Side-chain changes in a nanobody designed against ribosomal protein bL25

The target is large ribosomal subunit protein bL25 from Actinomycetes: MSDENRLVAAVRTEFGKGAARRARRDGQVPAVLYGHGEDPRHLNVPSREFAAILRAHGTNAVLTLDIDGKEQVALTKSVVVHPIRNYIEHADLLVIKKGEKVTVDVPVVVTGEAASGTLVAQDAATVSLEADALHIPEQIEVSVEGLEVGTQILANQLELPKGATLQADEELLIVNVVAAPTAADLEEETGEAEGETAAAPAEEGAES

The starting nanobody is: EVQLVESGGGLVQAGGSLRLSCVASGITIRDRLMAWYRQPPGNERDWVATIHEDYTSYADSVKGRFTVSRDNAKNTLYLQMNSLEPEDTATYYCWDHRDEIWGQGTLVTVSS

Folding the sequences together gives this model.
């Protein structure tokens, strides 16, 4: 349906570590297309176009694959990225159909500003949800607006879109609001080698 | 360096059950796309089942009878085969789609 998530894919004819390395050198990503009672198919997809889709739509992007002139809709289920050079090494693509539910990890985005003097610690960057394969939320927003020290937000407190259900531990910690360090705390922590506490009153505009 | 070792095959009567195991070393099967294939005598390898995280998928010929699962602590993939039929006779292999590695296989023979 959308033209934006199209990739031209080629069926792989060579396999193994050497073939995969050659494909990556040639600007391709080895991928496996699987699901729905069919033998998994091994594909090469263009690396730059695939990466652009993932940057725009996240790692759960729904793709329209053009395989030998036939369109196939697939969910990006897993992406392996080189830890140093950040190119995509491999992808697992799941064949999907309308009305199918899938389990995916969806990014959690913190919004709003917590109370003065706080630091928001996000303990979970993603949450596992079950959702309609064609209506996967790109992110789940969680507001910390006005929250004070000692507030925690757990997975069961997230507001999920219609049709999505939580598949993570309900008590998984998502956000923890803690006290921010004060300037006095930082001065004490820097370890005054001279053994002095900063005794001088804070003066505006003073440069030490 | 990477190895997959299948076990649990044997001779069983039609209607019986077996559980196959595939122990992996050199890789961690958590979050990997793993599969079972089988090769009947004198035929090509056929796909049986795929598992990725919580997602599973099965060939039509085994749906409702076979269940794929794994134990991440033991780094082991399983195939529970119930209601076996003579046409399930084959050498069964596990497969790692990312590194494209086969095990040596375990023979299952189903007698009528």

The site combines target strands, which carry Val32, Tyr34, His42, Lys77, Ser78, Val80, His90, Asp92 and Leu94, with loops that carry Arg12, Phe15, Gly16 and the stretch from Gly35 to Pro40. Residues are numbered sequentially along each chain, not by an antibody scheme. All structures and outcomes here are computed predictions, and none comes from an experiment. Each design is compared with the reference, the best design up to that point.

What does H52P do in CDR2, where the binder's His52 packs on the target's Tyr34 and Asp92 and hydrogen-bonds to Asp92? The change is predicted to be tolerated, and the starting design remains the reference. Proline makes no steady contact, but the binder's Asp54 gains a salt bridge with the target's Lys77, which may offset the loss.

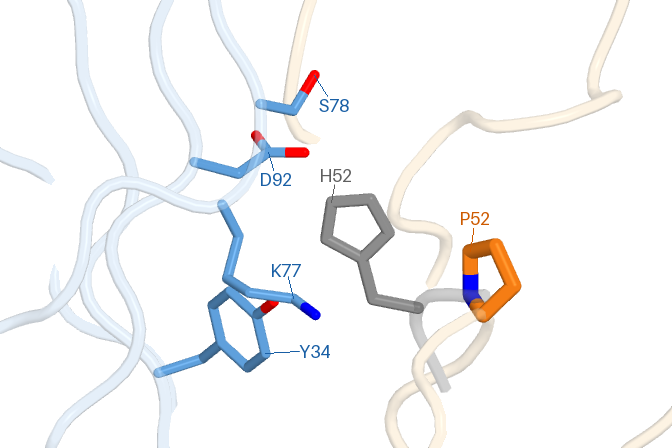
H52P near the target's Tyr34 and Asp92, with the old side chain in gray, the new one in orange and target residues in blue. Dashes in these pictures mark polar contacts in a single prediction; a bond that most other predictions lack is treated as absent in the text.

How does H52F fare in place of that same histidine and its hydrogen bond? Predicted binding is stronger, and this design becomes the reference. Phe52 packs on the target's Tyr34 and Asp92 without the hydrogen bond, suggesting that a larger, nonpolar ring is worth more here than the polar contact.

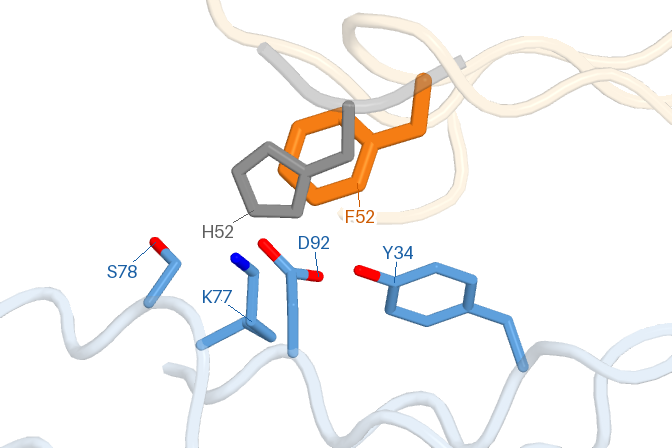
H52F beside the target's Tyr34, Lys77, Ser78 and Asp92.

What follows from L33V in CDR1, where Leu33 now packs on the target's Tyr34? The design scores far below the reference. Val33 touches the target's Val32, Tyr34 and Asp92, and Phe52 reaches its Lys77, while the binder's Tyr55 loses a hydrogen bond to the target's Gly37 backbone. These contacts do not readily explain so large a drop.

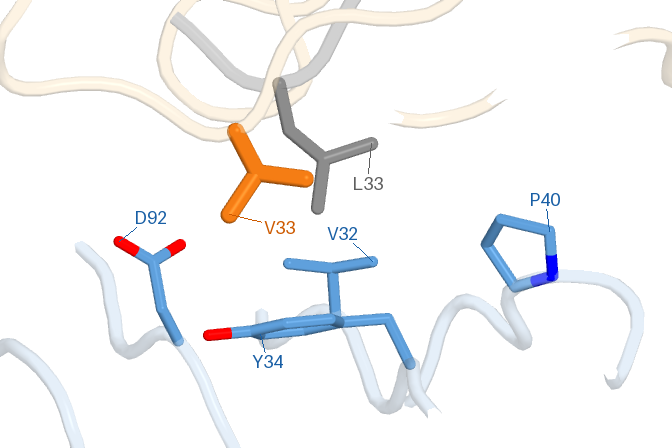
L33V among the target's Val32, Tyr34, Pro40 and Asp92.

What happens with E53D in CDR2, where Glu53 only grazes the target's Lys77? Predicted binding is essentially unchanged, and the reference stays. Aspartate keeps the charge on a shorter chain and makes equally faint contact, so little seems to be at stake.

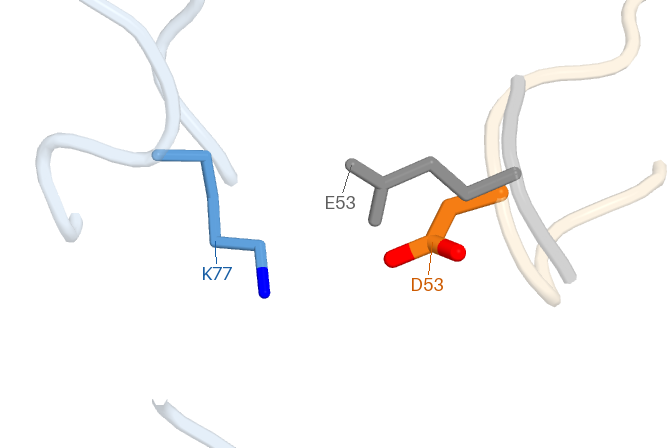
E53D near the target's Lys77.

How does F52L compare, given that Phe52 rests on the target's Tyr34 and Asp92? It is predicted to bind more weakly. Leucine retains only the contact with Tyr34. Hydrophobicity alone appears insufficient, perhaps because a branched chain covers this surface less well than a flat ring.

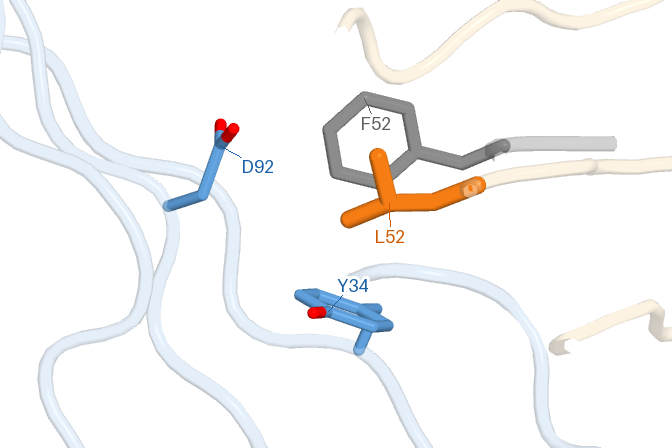
F52L beside the target's Tyr34 and Asp92.

What is the effect of Y55S in CDR2, where Tyr55 packs on the target's Tyr34 and Gly35 and hydrogen-bonds to its Gly37 backbone? The change is predicted to be severely damaging. Ser55 has no lasting contact, and Phe52's new packing on the target's Lys77 and Ser78 does not compensate. Serine has a hydroxyl but probably lacks the reach to use it.

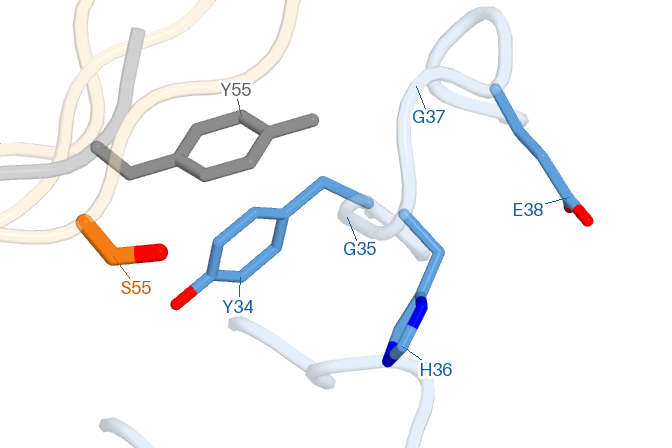
Y55S by the target's Tyr34 and the loop from Gly35 to Glu38.

What about Y55F, which keeps the ring lying against the target's Tyr34 and Gly35 but removes the hydroxyl? Predicted binding is much weaker, and the complex cannot be modelled with confidence. There are no reliable new contacts to read, but the result suggests that the hydroxyl's bond to the target backbone matters.

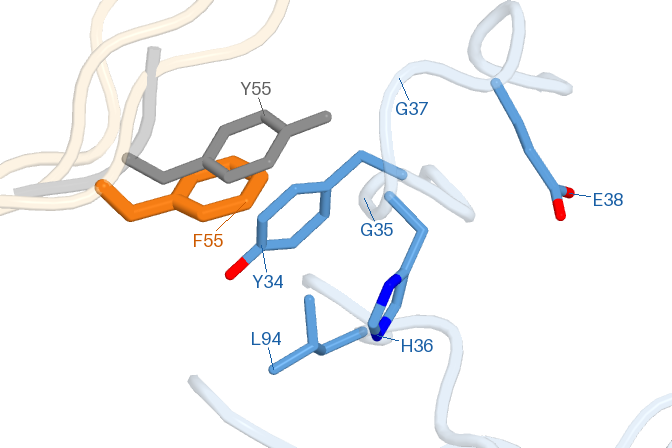
Y55F with the target's Tyr34, Gly35 to Glu38, and Leu94.

What does R98L do in CDR3, where Arg98 packs on the target's Val80 and His90? It is predicted to destabilize the complex greatly, and no dependable binding arrangement emerges. Although arginine's contacts here are packing contacts, its length or its charged, flat tip may supply something leucine cannot.

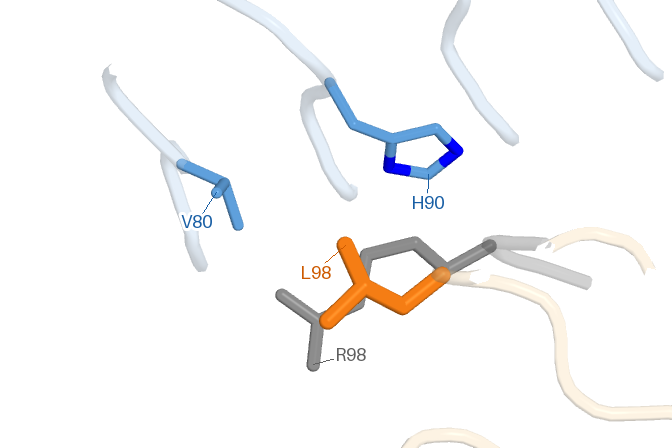
R98L near the target's Val80 and His90.

How does R98I fare as a replacement for the same arginine against Val80 and His90? This design also scores far below the reference, with its placement on the target uncertain. Shorter hydrophobic chains seem poor substitutes however they branch, though these designs cannot separate length from charge.

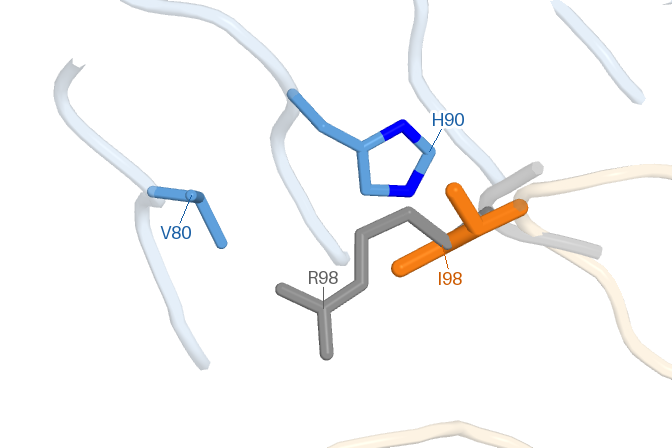
R98I near the target's Val80 and His90.

What comes of Y55H, which puts a smaller polar ring where tyrosine meets the target's Tyr34, Gly35 and Gly37? Predicted binding is weaker, though the drop is smaller than with serine or phenylalanine. His55 merely brushes the target's Lys77 and Thr103, while Phe52 picks up its Ser78. Tyrosine's combination of a ring and a far-reaching hydroxyl appears hard to replace.

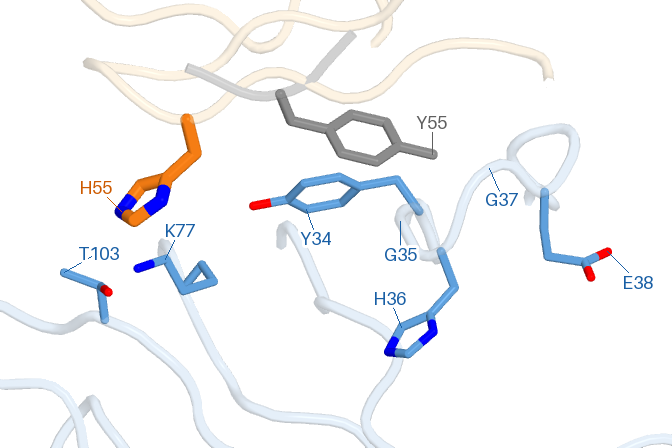
Y55H with the target's Tyr34, Gly35 to Glu38, Lys77 and Thr103.

What happens with W95Y in CDR3, where Trp95 makes only faint contact with the target's Phe15 and His42? The design is predicted to bind more tightly and becomes the reference, carrying H52F/W95Y. Tyr95 packs on His42 and hydrogen-bonds to it, while the binder's His97 loses its own bond to that residue. The binder's Ser57 replaces Tyr55 in bonding to the target's Gly37 backbone, and Phe52 and Tyr55 gain packing on the target's Ser78 and Leu94, respectively. A slimmer ring with a polar tip probably suits His42 better.

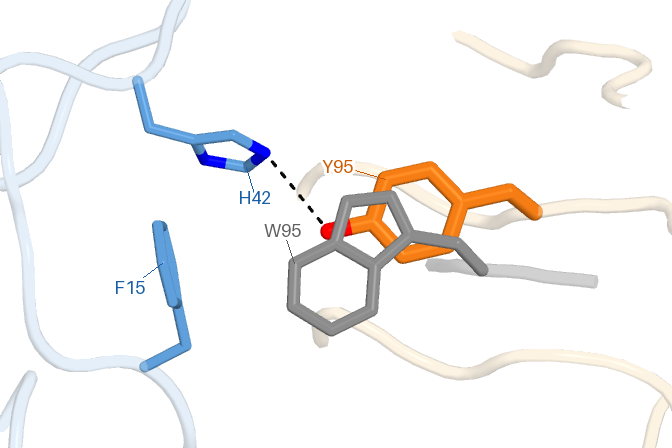
W95Y beside the target's Phe15 and His42.

What does E53D do in this setting, where Glu53 forms a salt bridge with the target's Lys77? It is predicted to be tolerated, leaving the reference in place. Asp53 has no steady partner, and several neighboring contacts shift or disappear, including Ser57's bond to the target's Gly37. The salt bridge seems to add little, as is common for charge pairs exposed to water.

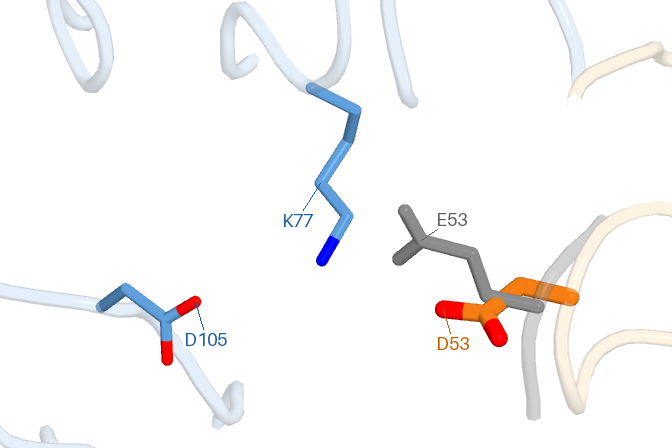
E53D with the target's Lys77 and Asp105.

How does S57N fare in CDR2, where Ser57 hydrogen-bonds to the target's Gly37 backbone? It scores below the reference. Asn57 keeps that bond and packs on the target's Gly35, but the binder's framework Tyr37 loses its hydrogen bond to the target's Asp39. The larger side chain may shift how the binder sits against this loop.

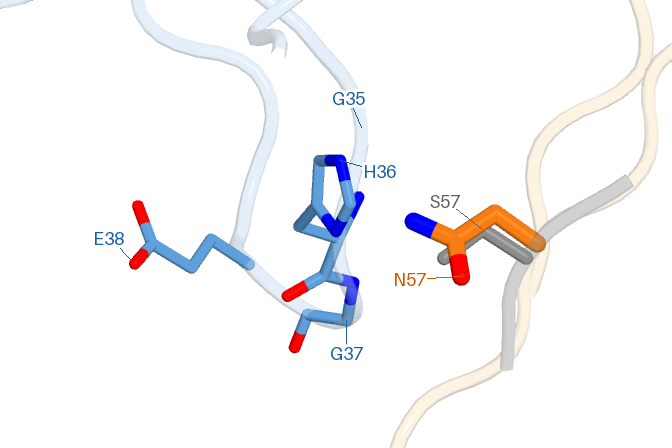
S57N against the target's loop from Gly35 to Glu38.

What is the result of E100Q in CDR3, where Glu100 forms a salt bridge with the target's Arg12, packs on its Phe15 and His42, and hydrogen-bonds to its Gly16 backbone? Predicted binding is about the same, so the reference stays. Gln100 keeps only the packing on Phe15, and the binder's His97 replaces Tyr95 in bonding to His42. The charge appears dispensable, perhaps because the cost of shedding water cancels much of its benefit.

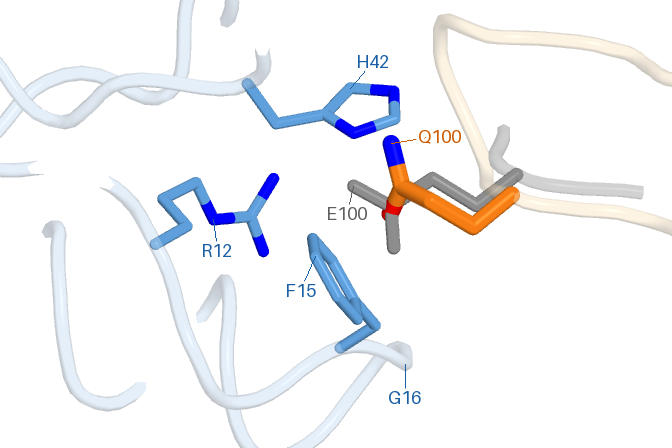
E100Q among the target's Arg12, Phe15, Gly16 and His42.

What does F52P do, with Phe52 now packing on the target's Tyr34 and Ser78? The change is predicted to be strongly damaging. Pro52 touches only Tyr34, and the binder's Tyr55 loses its hold on the target's Gly35 and His36 backbone. New contacts, including Asp54's salt bridge to the target's Lys77, do not make up for this. Proline matched histidine earlier, but here it likely forfeits the better packing of phenylalanine.

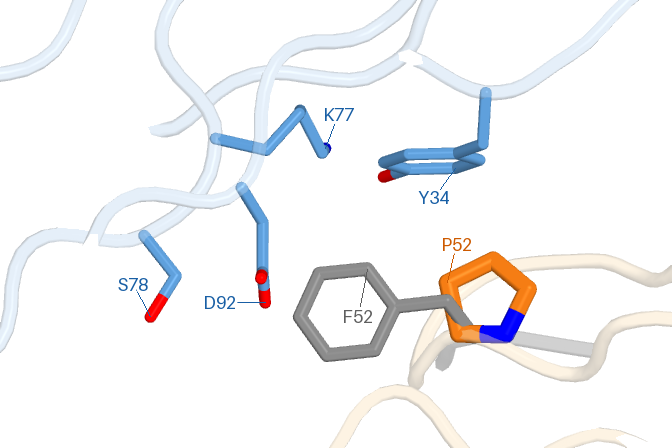
F52P beside the target's Tyr34, Lys77, Ser78 and Asp92.

How does H97F compare in CDR3, where His97 packs on the target's Val32, Pro40 and His42? It is predicted to stabilize the complex and becomes the reference, carrying H52F/W95Y/H97F. Phe97 packs on Val32 and Pro40, a nonpolar patch that probably favors a nonpolar ring. The binder's Leu33, Thr50 and Phe52 gain packing on the target's Val32, Tyr34 and Lys77, respectively. Tyr37's bond to the target's Asp39 is lost, so that bond is evidently not essential.

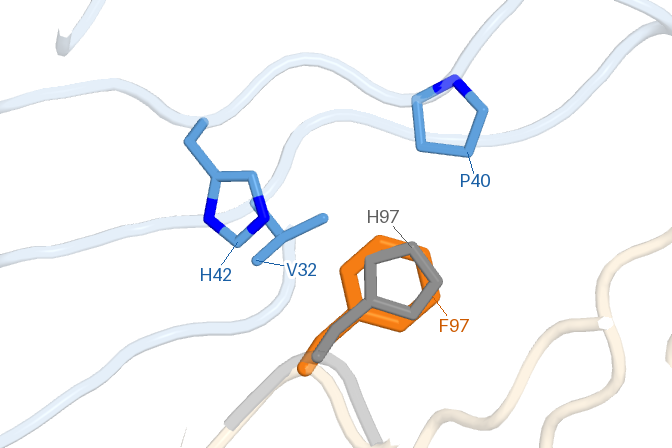
H97F against the target's Val32, Pro40 and His42.

What does L33V do in this reference, where Leu33 packs on the target's Val32, Tyr34 and Asp92? The design scores level with the reference, which stays. Val33 keeps the same partners, Tyr37 regains its bond to the target's Asp39, and Phe97 reaches its His42. The same change was predicted to be very damaging earlier, so its effect seems to depend on the surrounding side chains.

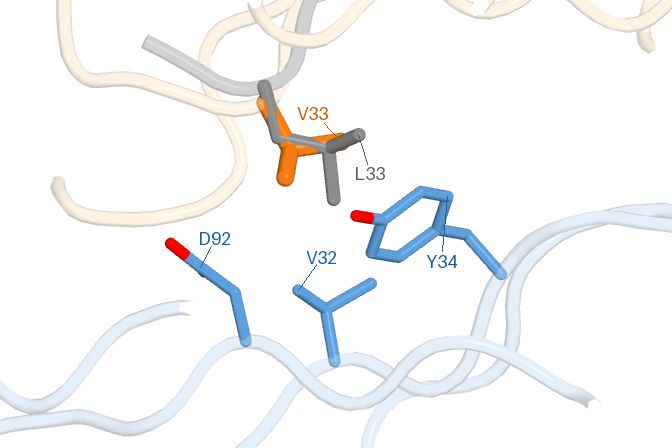
L33V among the target's Val32, Tyr34 and Asp92.

The best design overall is H52F/W95Y/H97F, which has a confidently modelled interface and is predicted to bind much more tightly than the starting nanobody: EVQLVESGGGLVQAGGSLRLSCVASGITIRDRLMAWYRQPPGNERDWVATIFEDYTSYADSVKGRFTVSRDNAKNTLYLQMNSLEPEDTATYYCYDFRDEIWGQGTLVTVSS

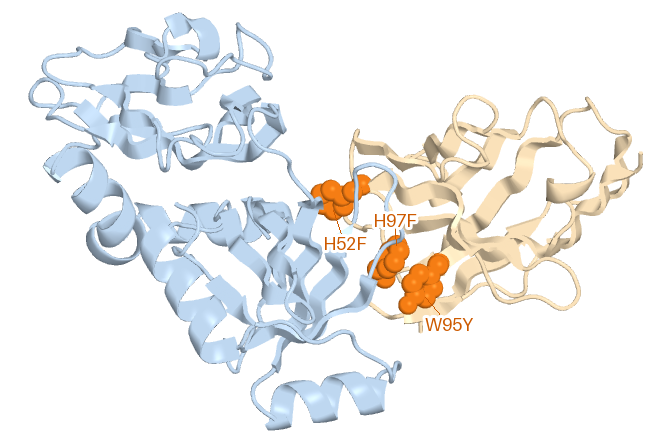
The whole final complex, with the target in pale blue, the binder in pale orange and the side chains that differ from the start as orange spheres.

For this target, the predictions favor aromatic side chains matched to their surroundings. The binder does best with phenylalanine at 52 against the target's Tyr34, phenylalanine at 97 on its Val32 and Pro40, and tyrosine at 95 bonding to its His42. They also favor keeping Tyr55, with its ring on the target's Tyr34 and a hydrogen bond to the adjoining loop backbone, a small Ser57 against that loop, and Arg98 over the target's Val80 and His90. The binder's framework Trp47 lies along the target's Gly37 to Pro40 but is untested.

The predictions argue against leucine or proline in place of Phe52, serine, phenylalanine or histidine at 55, asparagine at 57, and leucine or isoleucine at 98. Leucine is the safer choice at 33, since valine is tolerated in only one setting. The salt bridges from binder positions 53 and 100 appear to matter less than well-fitted rings and the hydrogen bonds at their tips.